# Side-chain replacements in a nanobody against a DUF3168 domain-containing protein

The target is a DUF3168 domain-containing protein from Pseudomonadota.

Target sequence: MSAERSFHAALLAGLRAGLGAQVNAIVQGPSATAAAPYVELGELLAGDWSTKDAAGRELRSLVLIRDGSDVPDRAQALGDAAEAALSSLGPALGDWRLVSLVLIRRRLVRERPGWLVLLEHRARLLAG

Starting nanobody, numbered sequentially along the chain: QVQLVESGGGLVQAGGSLRLSCAASGITLDDYINAWYRQDPGKQRALVARIITELLKKYDDSVKGRFTISRDNAKNTVHLQMNSLKPEDTAVYYCNALDPGGETEYWGQGTQVTVSS

Structure prediction before any mutation:
């Protein structure tokens, strides 16, 4: 299984375990029918991060949390829960080892209606 | 004082390309949602492309696959690469920066794009 697929599966499983009881849905890509609050997994960008001795991948991931409340408090709390869930990933992801998972950006964005919490991470994985 | 200055517009033949640039002063564009809008005579401005992050971009259906929005944080600029231009792309294009909280919005003065058949 590729690093991308292994990481994506771990990300989805971690979010479901950490936030599944608090949200109406966890979806992959945009959804016209999901009711807030929900989590959306964005695109996963991959690049080479190989060392001399091992195949490696660098991944950029996006987790979107949408809440319909007029105030941002629940979206922010769900953002906190999502960060906590992601901090528990790994280190073994099938044939890959998660070497690091770093928060690149967290942003609160006003949507009408509601709020979006955006989490962008950089993951680095090595085979073996 | 905040200023957004567009450049790169002009006259081009159908099938050609243009790269619009928007230089910002007084704000850091990376702290904002950046967008390009177009305006046809007598109409309201319409969204062409928006960048929230490099991983989250939105395009009008009419320009998908032809236009690409990007941001250069080192130069504090946002760009619109316009490929495979059509006469219907003719409009004034505006750079826009919107505060993520939705309270403050800035506009450039616009740059004319004219695509001849």
């Amino acid at each position: 299984m590729s690093a991308e697929r292994s990481f994506h599966a771990a990300l989805l499983a971690g979010l479901r375990a950490g936030l599944g009881a608090q949200v109406n849905a966890i979806v992959q890509g945009p959804s016209a029918t999901a009711a807030a609050p929900y989590v959306e997994l964005g695109e996963l960008l991959a690049g080479d991060w190989s060392t001399k001795d091992a195949a490696g991948r660098e991944l950029r991931s996006l987790v979107l949390i949408r809440d319909g409340s007029d105030v941002p408090d629940r979206a922010q709390a769900l953002g906190d829960a999502a960060e906590a869930a992601l901090s528990s990933l790994g280190p073994a992801l099938g044939d890959w080892r998660l070497v690091s998972l770093v928060l690149i950006r967290r942003r609160l964005v006003r949507e009408r209606p509601g709020w979006l919490v955006l989490l962008e991470h950089r993951a680095r994985l090595l085979a073996g | 004082q905040v200023q957004l200055v567009e450049s790169g517009g002009g006259l081009v033949q159908a099938g050609g390309s243009l790269r619009l640039s928007c230089a910002a002063s007084g704000i850091t564009l990376d702290d904002y949602i950046n967008a390009w809008y177009r305006q046809d005579p007598g109409k309201q401005r319409a969204l062409v492309a928006r960048i929230i992050t490099e991983l989250l971009k939105k395009y009008d259906d009419s320009v998908k696959g032809r236009f690409t929005i990007s941001r250069d944080n080192a130069k504090n600029t946002v760009h619109l690469q316009m490929n495979s231009l059509k006469p219907e792309d003719t409009a004034v294009y505006y750079c826009n920066a919107l505060d993520p909280g939705g309270e403050t919005e800035y506009w450039g003065q616009g740059t004319q794009v004219t695509v001849s058949s």

All structures and binding outcomes described here come from computation, and none has been measured.

1. With I52V/T53L, predicted binding is much weaker than for the starting design, which remains the baseline. In the nanobody's CDR2, Ile52 makes a backbone hydrogen bond to target Arg107, and Thr53 rests against target Leu118. The variant cannot be placed reliably on the target. A shorter side chain at 52 and a bulkier one at 53 may upset the fit against these strand residues, but their effects cannot be separated.

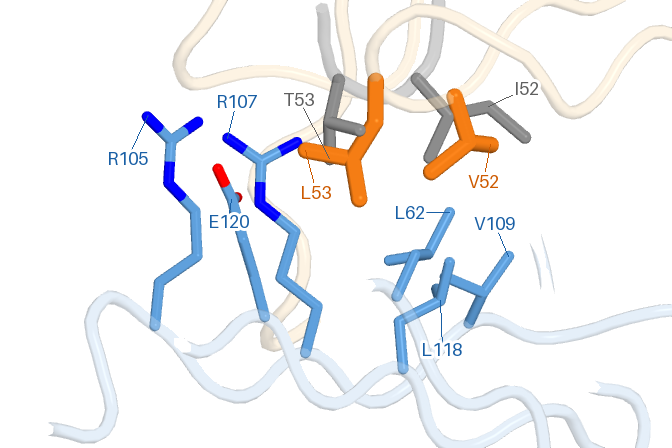
I52V/T53L is shown with old side chains in gray, new ones in orange and target residues, including Arg107 and Leu118, in blue. Dashes in these pictures mark polar contacts in a single prediction; the discussion ignores those that don't recur across predictions.

2. The pair L56F/G102K is predicted to be strongly deleterious and is discarded. Binder Leu56 originally contacts target Leu64, while Gly102 in CDR3 only grazes target Arg110 and Arg112. No dependable complex emerges for the variant. A lysine near these arginines could be repelled, and the rigid phenyl ring could fit poorly, though both explanations are conjecture.

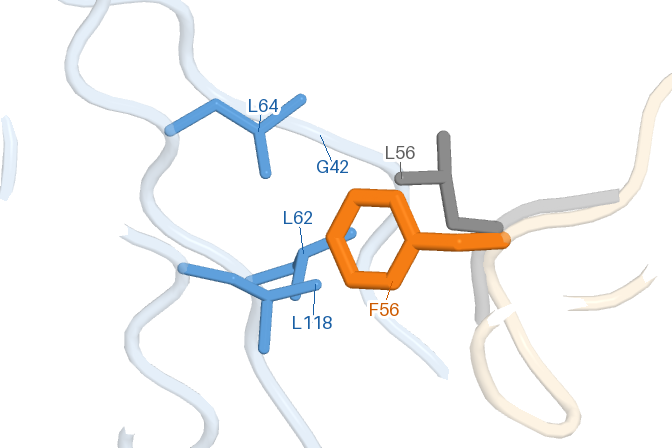
L56F is overlaid on the earlier design's pose, beside target Leu62, Leu64 and Leu118.

3. Predicted affinity falls with L98K alone, so the baseline is unchanged. Leu98 in CDR3 has no persistent contact with the target, yet the binding mode becomes uncertain once it is a lysine. The contacts do not explain this result.

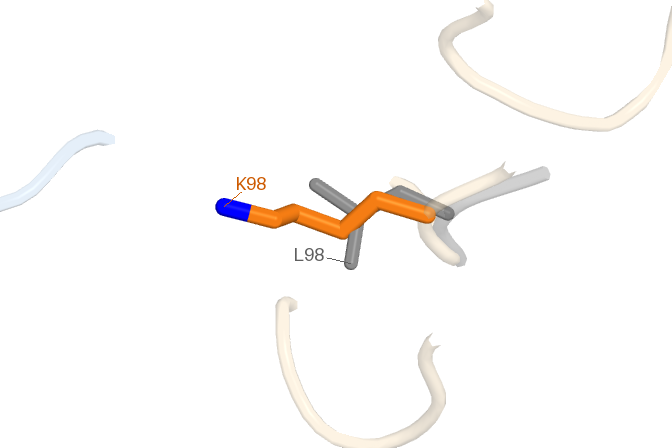
L98K is shown with no target residue near enough to be drawn.

4. The calculation favors I33M/G101L, which becomes the baseline. In CDR1, Ile33 scarcely reaches target Val109, whereas the longer, more flexible methionine packs against it. In CDR3, Gly101 merely brushes target Arg110, whereas leucine settles against target Leu108. Both replacements add nonpolar contact along the same strand, a plausible source of the gain, although neither is tested alone.

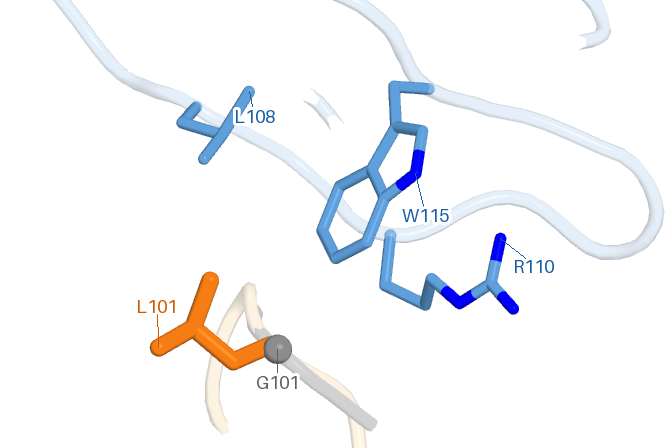
G101L is shown with target Leu108, Arg110 and Trp115.

5. Predicted affinity falls sharply with P100N/L101M, and neither replacement is kept. Like the proline before it, binder Asn100 lies against target Arg107 and Val109 and shares a main-chain hydrogen bond with target Arg110. Binder residue 101 shifts from target Leu108 to Trp115. Elsewhere, binder Ile52 gains a backbone hydrogen bond to Arg107, and a like-charge approach of binder Lys58 to target Arg66 gives way to one of binder Arg71 to Arg107. These mixed changes do not account for so large a loss.

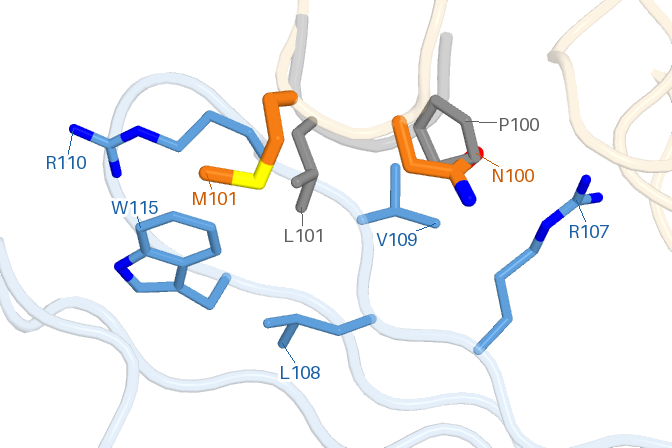
P100N/L101M is shown against target Arg107 through Arg110 and Trp115.

6. The single replacement L55K is predicted to be very harmful and is dropped. Leu55 in CDR2 nestles among target Leu45, Arg60, Ser61, Leu62 and Glu120, and with lysine there the nanobody has no well-defined placement. Although Glu120 might seem to invite a positive charge, the site apparently depends on nonpolar packing against its leucines. Lysine would be costly to desolvate and would also lie near Arg60.

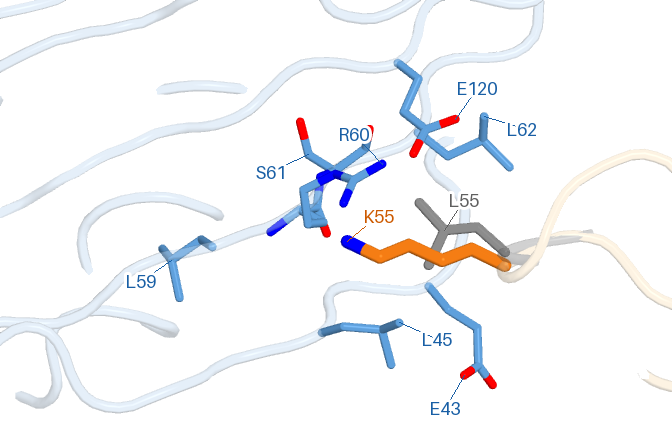
L55K is superimposed on the earlier design's pose, among target Leu45, Arg60, Leu62 and Glu120.

7. For D31G/L55Y, predicted binding is much weaker, and the baseline stands. Binder Asp31 has only marginal contact with target Arg107, while binder Leu55 occupies the site around target Leu45 and Leu62. The modelled complex is too uncertain to supply new contacts. Tyrosine may be the wrong shape for that site, and glycine may loosen CDR1.

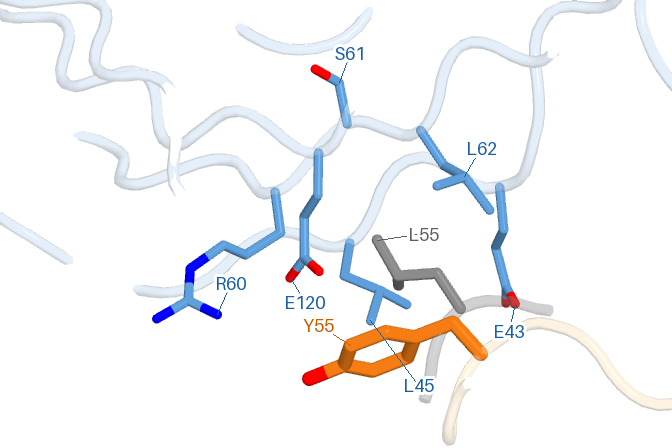
L55Y is shown with target Leu45, Arg60, Leu62 and Glu120.

8. Predicted affinity rises with P100D, which joins the baseline. The aspartate preserves proline's contact with target Val109 and its main-chain hydrogen bond to target Arg110, but turns simple packing against target Arg107 into a salt bridge. Around it, binder Asp31 gains a salt bridge to target Arg105, the backbone hydrogen bond of binder Asp30 moves from Arg107 to Arg105, and binder Ile52 gains one to Arg107. Binder Arg71 no longer lies close to Arg105, while binder Thr53 loses contact with target Leu118. The gain belongs to this one replacement and probably reflects a better match to the arginine-rich strand.

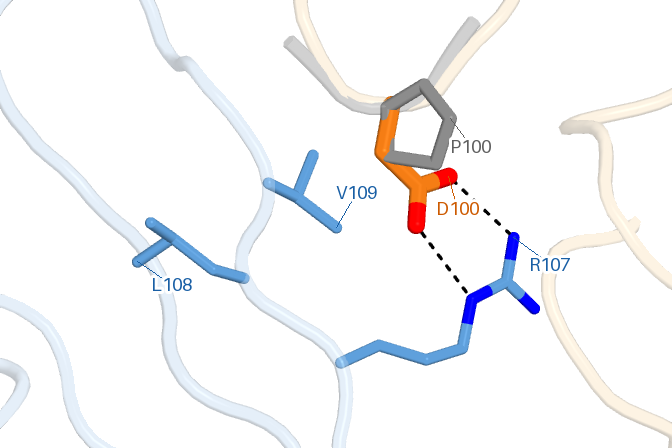
P100D is shown beside target Arg107, Leu108 and Val109.

9. The variant Y32W/D100G is strongly disfavored by the calculation and is set aside. In the baseline, binder Tyr32 makes a backbone hydrogen bond to target Arg107, the same residue with which binder Asp100 pairs. The variant yields no trustworthy arrangement of the two proteins. Glycine necessarily forfeits the salt bridge, and the larger tryptophan may also disturb CDR1.

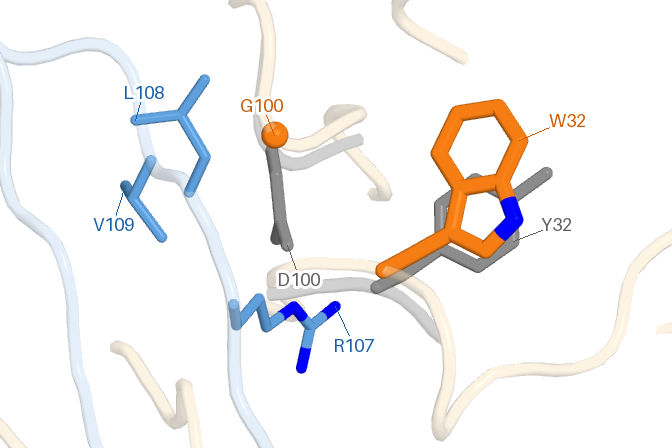
Y32W/D100G is shown with target Arg107, Leu108 and Val109.

10. With I52P/L56R, predicted affinity falls steeply, leaving the baseline as it is. Binder Ile52 has its backbone hydrogen bond to target Arg107, and binder Leu56 now lies across target Leu62, Leu64 and Leu118. The variant's position on the target is unresolved, but either replacement could be at fault. Proline restricts the backbone and lacks an amide hydrogen, while arginine brings a charge to a hydrophobic patch.

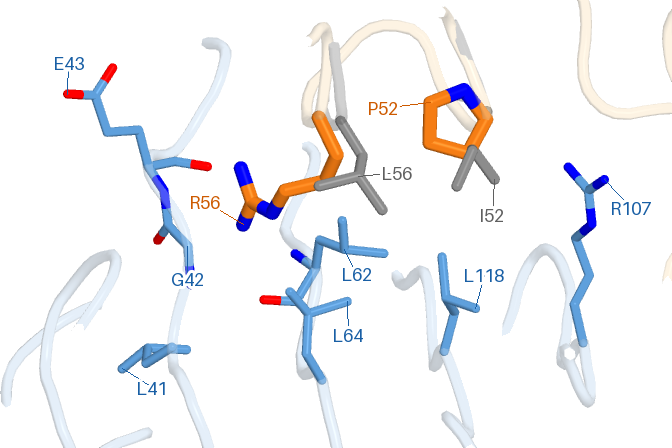
I52P/L56R is laid onto the earlier design's pose, near target Leu62, Leu64, Arg107 and Leu118.

11. The combination M33P/L56Y is predicted to be highly deleterious and is not retained. Binder Pro33 loses methionine's packing against target Val109 and only skims target Arg107, and the salt bridge from binder Asp31 to target Arg105 disappears. Binder Tyr56, however, keeps leucine's contacts, reaches target Leu116 and hydrogen-bonds to target Arg66. Binder Thr53 also meets target Leu118, and binder Lys58 pairs with target Glu111. Because the lost contacts lie in CDR1, the proline is the likelier cause.

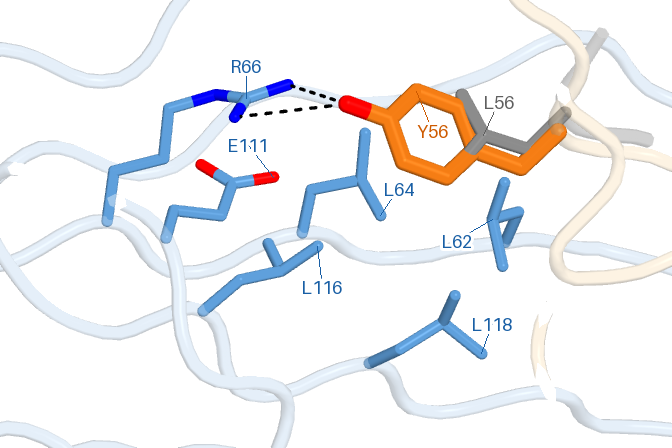
L56Y is shown among target Leu62, Leu64, Arg66, Leu116 and Leu118.

12. Predicted binding is far weaker with D100Y/L101D, so both replacements are discarded. Binder Tyr100 lies against target Arg107 and Val109 and keeps the main-chain bond to target Arg110, but cannot form the salt bridge. Binder Leu101, which in this baseline contacts target Trp115, becomes an aspartate that hardly reaches Arg110. Binder Thr53 gains contact with target Leu118, but binder Asp30, Asp31 and Ile52 lose polar links to target Arg105 and Arg107. An acid at 101 thus seems no substitute for one at 100.

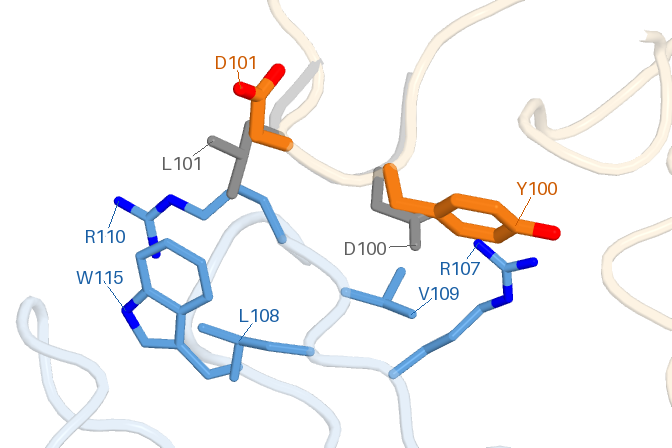
D100Y/L101D is shown with target Arg107, Val109, Arg110 and Trp115.

13. The replacement D30N is predicted to be neutral, and the baseline keeps its aspartate. Asparagine maintains the backbone hydrogen bond to target Arg105 but gives up the salt bridge. That charge pair appears dispensable, perhaps because binder Asp31 still engages the same arginine.

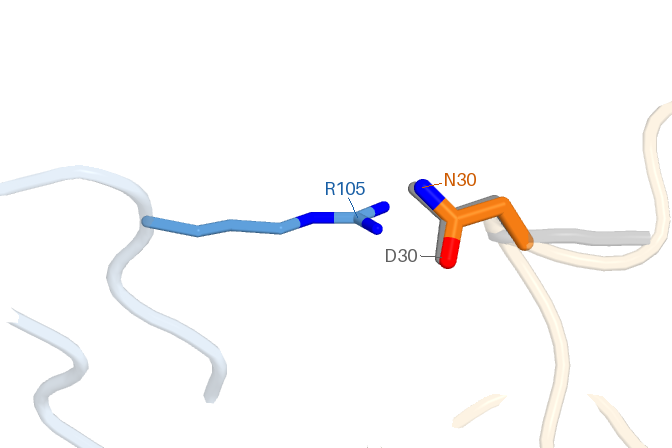
D30N is shown next to target Arg105.

14. The calculation disfavors I52L/L55F, which is not carried forward. Binder Leu52 retains the backbone hydrogen bond and adds packing against target Arg107, Val109 and Leu118, while binder Met33 loses its hold on Val109. Binder Phe55 still meets target Leu45 and Leu62 but no longer Arg60, Ser61 or Glu120. The new contacts at 52 apparently fail to offset those lost at 33 and 55.

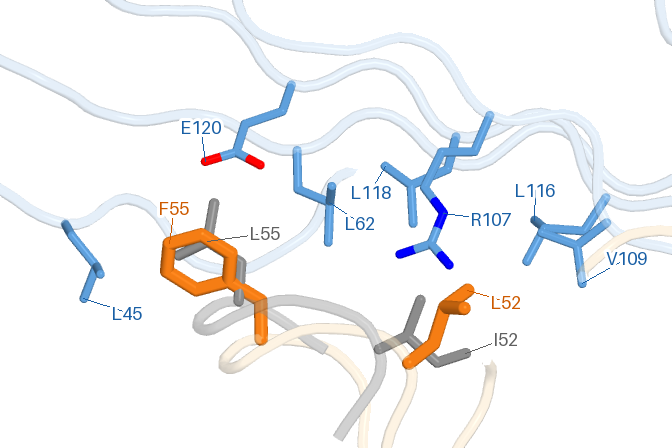
I52L/L55F is shown with target Leu45, Leu62, Arg107, Val109 and Leu118.

15. Predicted affinity falls with L55I, and leucine stays. Like phenylalanine, isoleucine keeps contact with target Leu45 and Leu62 while losing target Arg60, Ser61 and Glu120. Leucine and isoleucine are nonpolar isomers, so the result points to shape: branching closer to the backbone seems to fill this site less well.

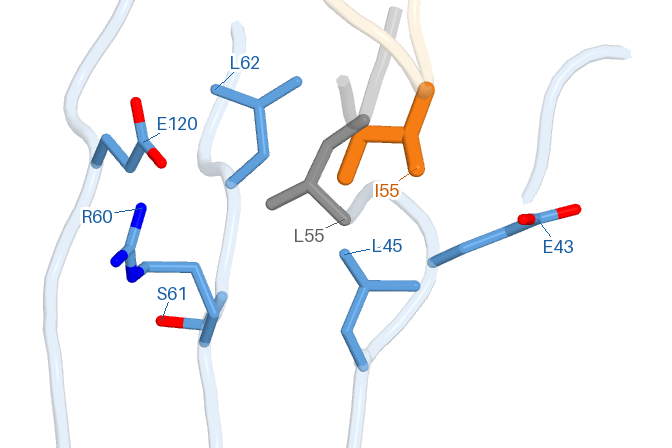
L55I is shown among target Leu45, Arg60, Ser61, Leu62 and Glu120.

16. The pair L56Y/L98K is predicted to be beneficial and enters the baseline. Binder Tyr56 covers target Leu62, Leu64 and Leu118 as leucine does, extends to target Leu116 and hydrogen-bonds to target Arg66. A ring tipped with a hydroxyl suits a leucine patch with a polar edge. Binder Ile52 also gains packing against target Arg107, while binder residue 98 has no lasting target contact before or after. Since L98K alone is disfavored in variant 3, tyrosine is the more plausible contributor, though it is never tested by itself. Its presence here also strengthens the case against M33P in variant 11.

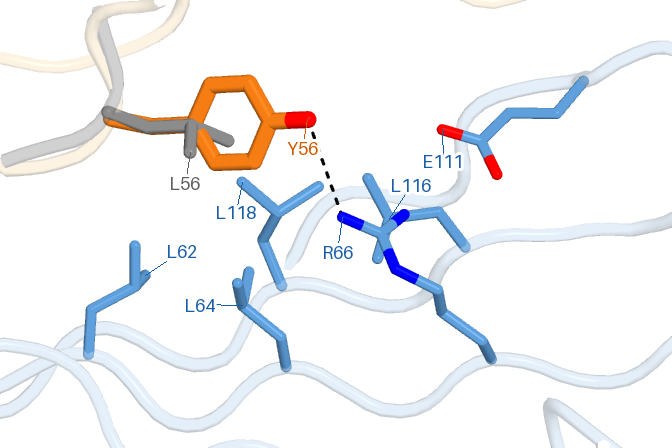
L56Y is shown with target Leu62, Leu64, Arg66, Glu111, Leu116 and Leu118.

17. With T53G/D100E, predicted binding is much weaker, and the baseline holds. Binder Glu100 preserves aspartate's interactions, including the salt bridge to target Arg107, and binder residue 53 touches the target only lightly in either form. Elsewhere, binder Asp31 loses its salt bridge to target Arg105, binder Tyr32 loses its backbone hydrogen bond to Arg107, and that of binder Asp30 moves from Arg105 to Arg107. Binder Glu54 gains a backbone hydrogen bond to target Glu120 but comes close to its like charge. The longer acid, a more flexible CDR2 or both may shift the loops out of their favored alignment.

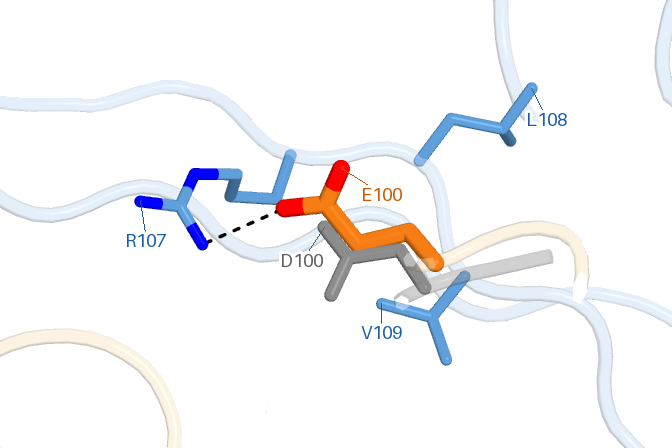
D100E is shown beside target Arg107, Leu108 and Val109.

18. The variant L55W/K58Y is predicted to be very harmful and is rejected. Binder Trp55 keeps most of leucine's partners, loses target Ser61, and both packs against target Glu43 and hydrogen-bonds to its backbone. Binder Tyr58 removes lysine's like-charge approach to target Arg66 but finds no stable contact. Meanwhile, binder Tyr56 loses target Leu62 and Leu118, and binder Ile52 loses its packing against target Arg107. The bulky indole may lift neighboring CDR2 residues off the surface, although K58Y could contribute.

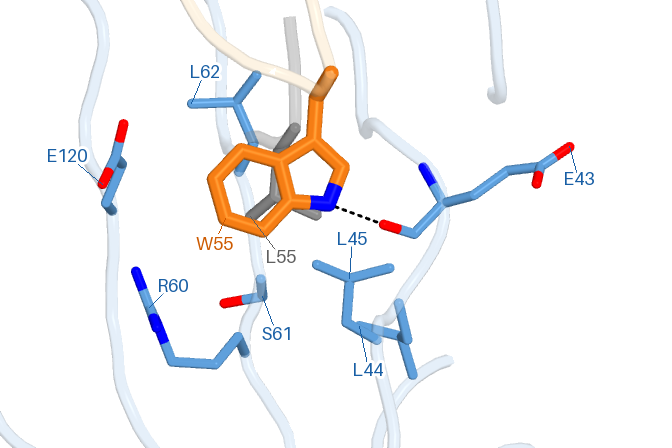
L55W is shown with target Glu43, Leu45, Arg60, Leu62 and Glu120.

The best design overall is variant 16, which carries I33M/L56Y/L98K/P100D/G101L. Its predicted binding is much stronger than that of the starting nanobody, and its interface is modelled with confidence.

Final sequence: QVQLVESGGGLVQAGGSLRLSCAASGITLDDYMNAWYRQDPGKQRALVARIITELYKKYDDSVKGRFTISRDNAKNTVHLQMNSLKPEDTAVYYCNAKDDLGETEYWGQGTQVTVSS

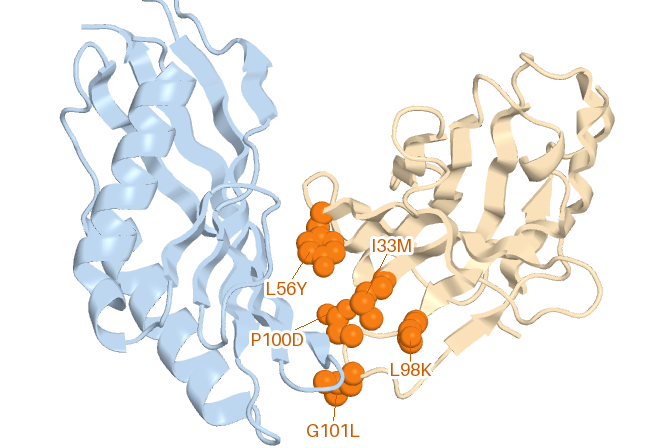
The whole final complex is shown with the target in pale blue, the binder in pale orange and the side chains that differ from the start as orange spheres.

The predictions favor a binder that matches two features of the target's strands. The first is a leucine-rich surface covered by CDR2. Binder position 55 does best with leucine, which fits the site formed by target Leu45, Arg60, Ser61, Leu62 and Glu120. Lysine and isoleucine are each disfavored there, as is every pair that includes an aromatic residue at 55. At binder position 56, the favored design has a tyrosine that spans target Leu62, Leu64, Leu116 and Leu118 and reaches Arg66.

The second feature is the target stretch from Arg105 to Arg110, where the predictions favor acidic side chains, backbone hydrogen bonds and some nonpolar packing. Aspartate at binder position 100, paired with target Arg107, has the clearest support, whereas the charge at binder position 30 is optional with Asp31 present. Binder residues 30, 32, 52 and 100 provide the backbone hydrogen bonds. Binder Met33 and Leu101 are favored together, although only the methionine, against target Val109, keeps a clear contact in the final model.

The calculations argue against positive charge on the leucine surface and against new prolines or glycines in the contacting loops, though most of that evidence comes from paired replacements. They also tend to disfavor added bulk that wins a local contact at the expense of neighboring ones.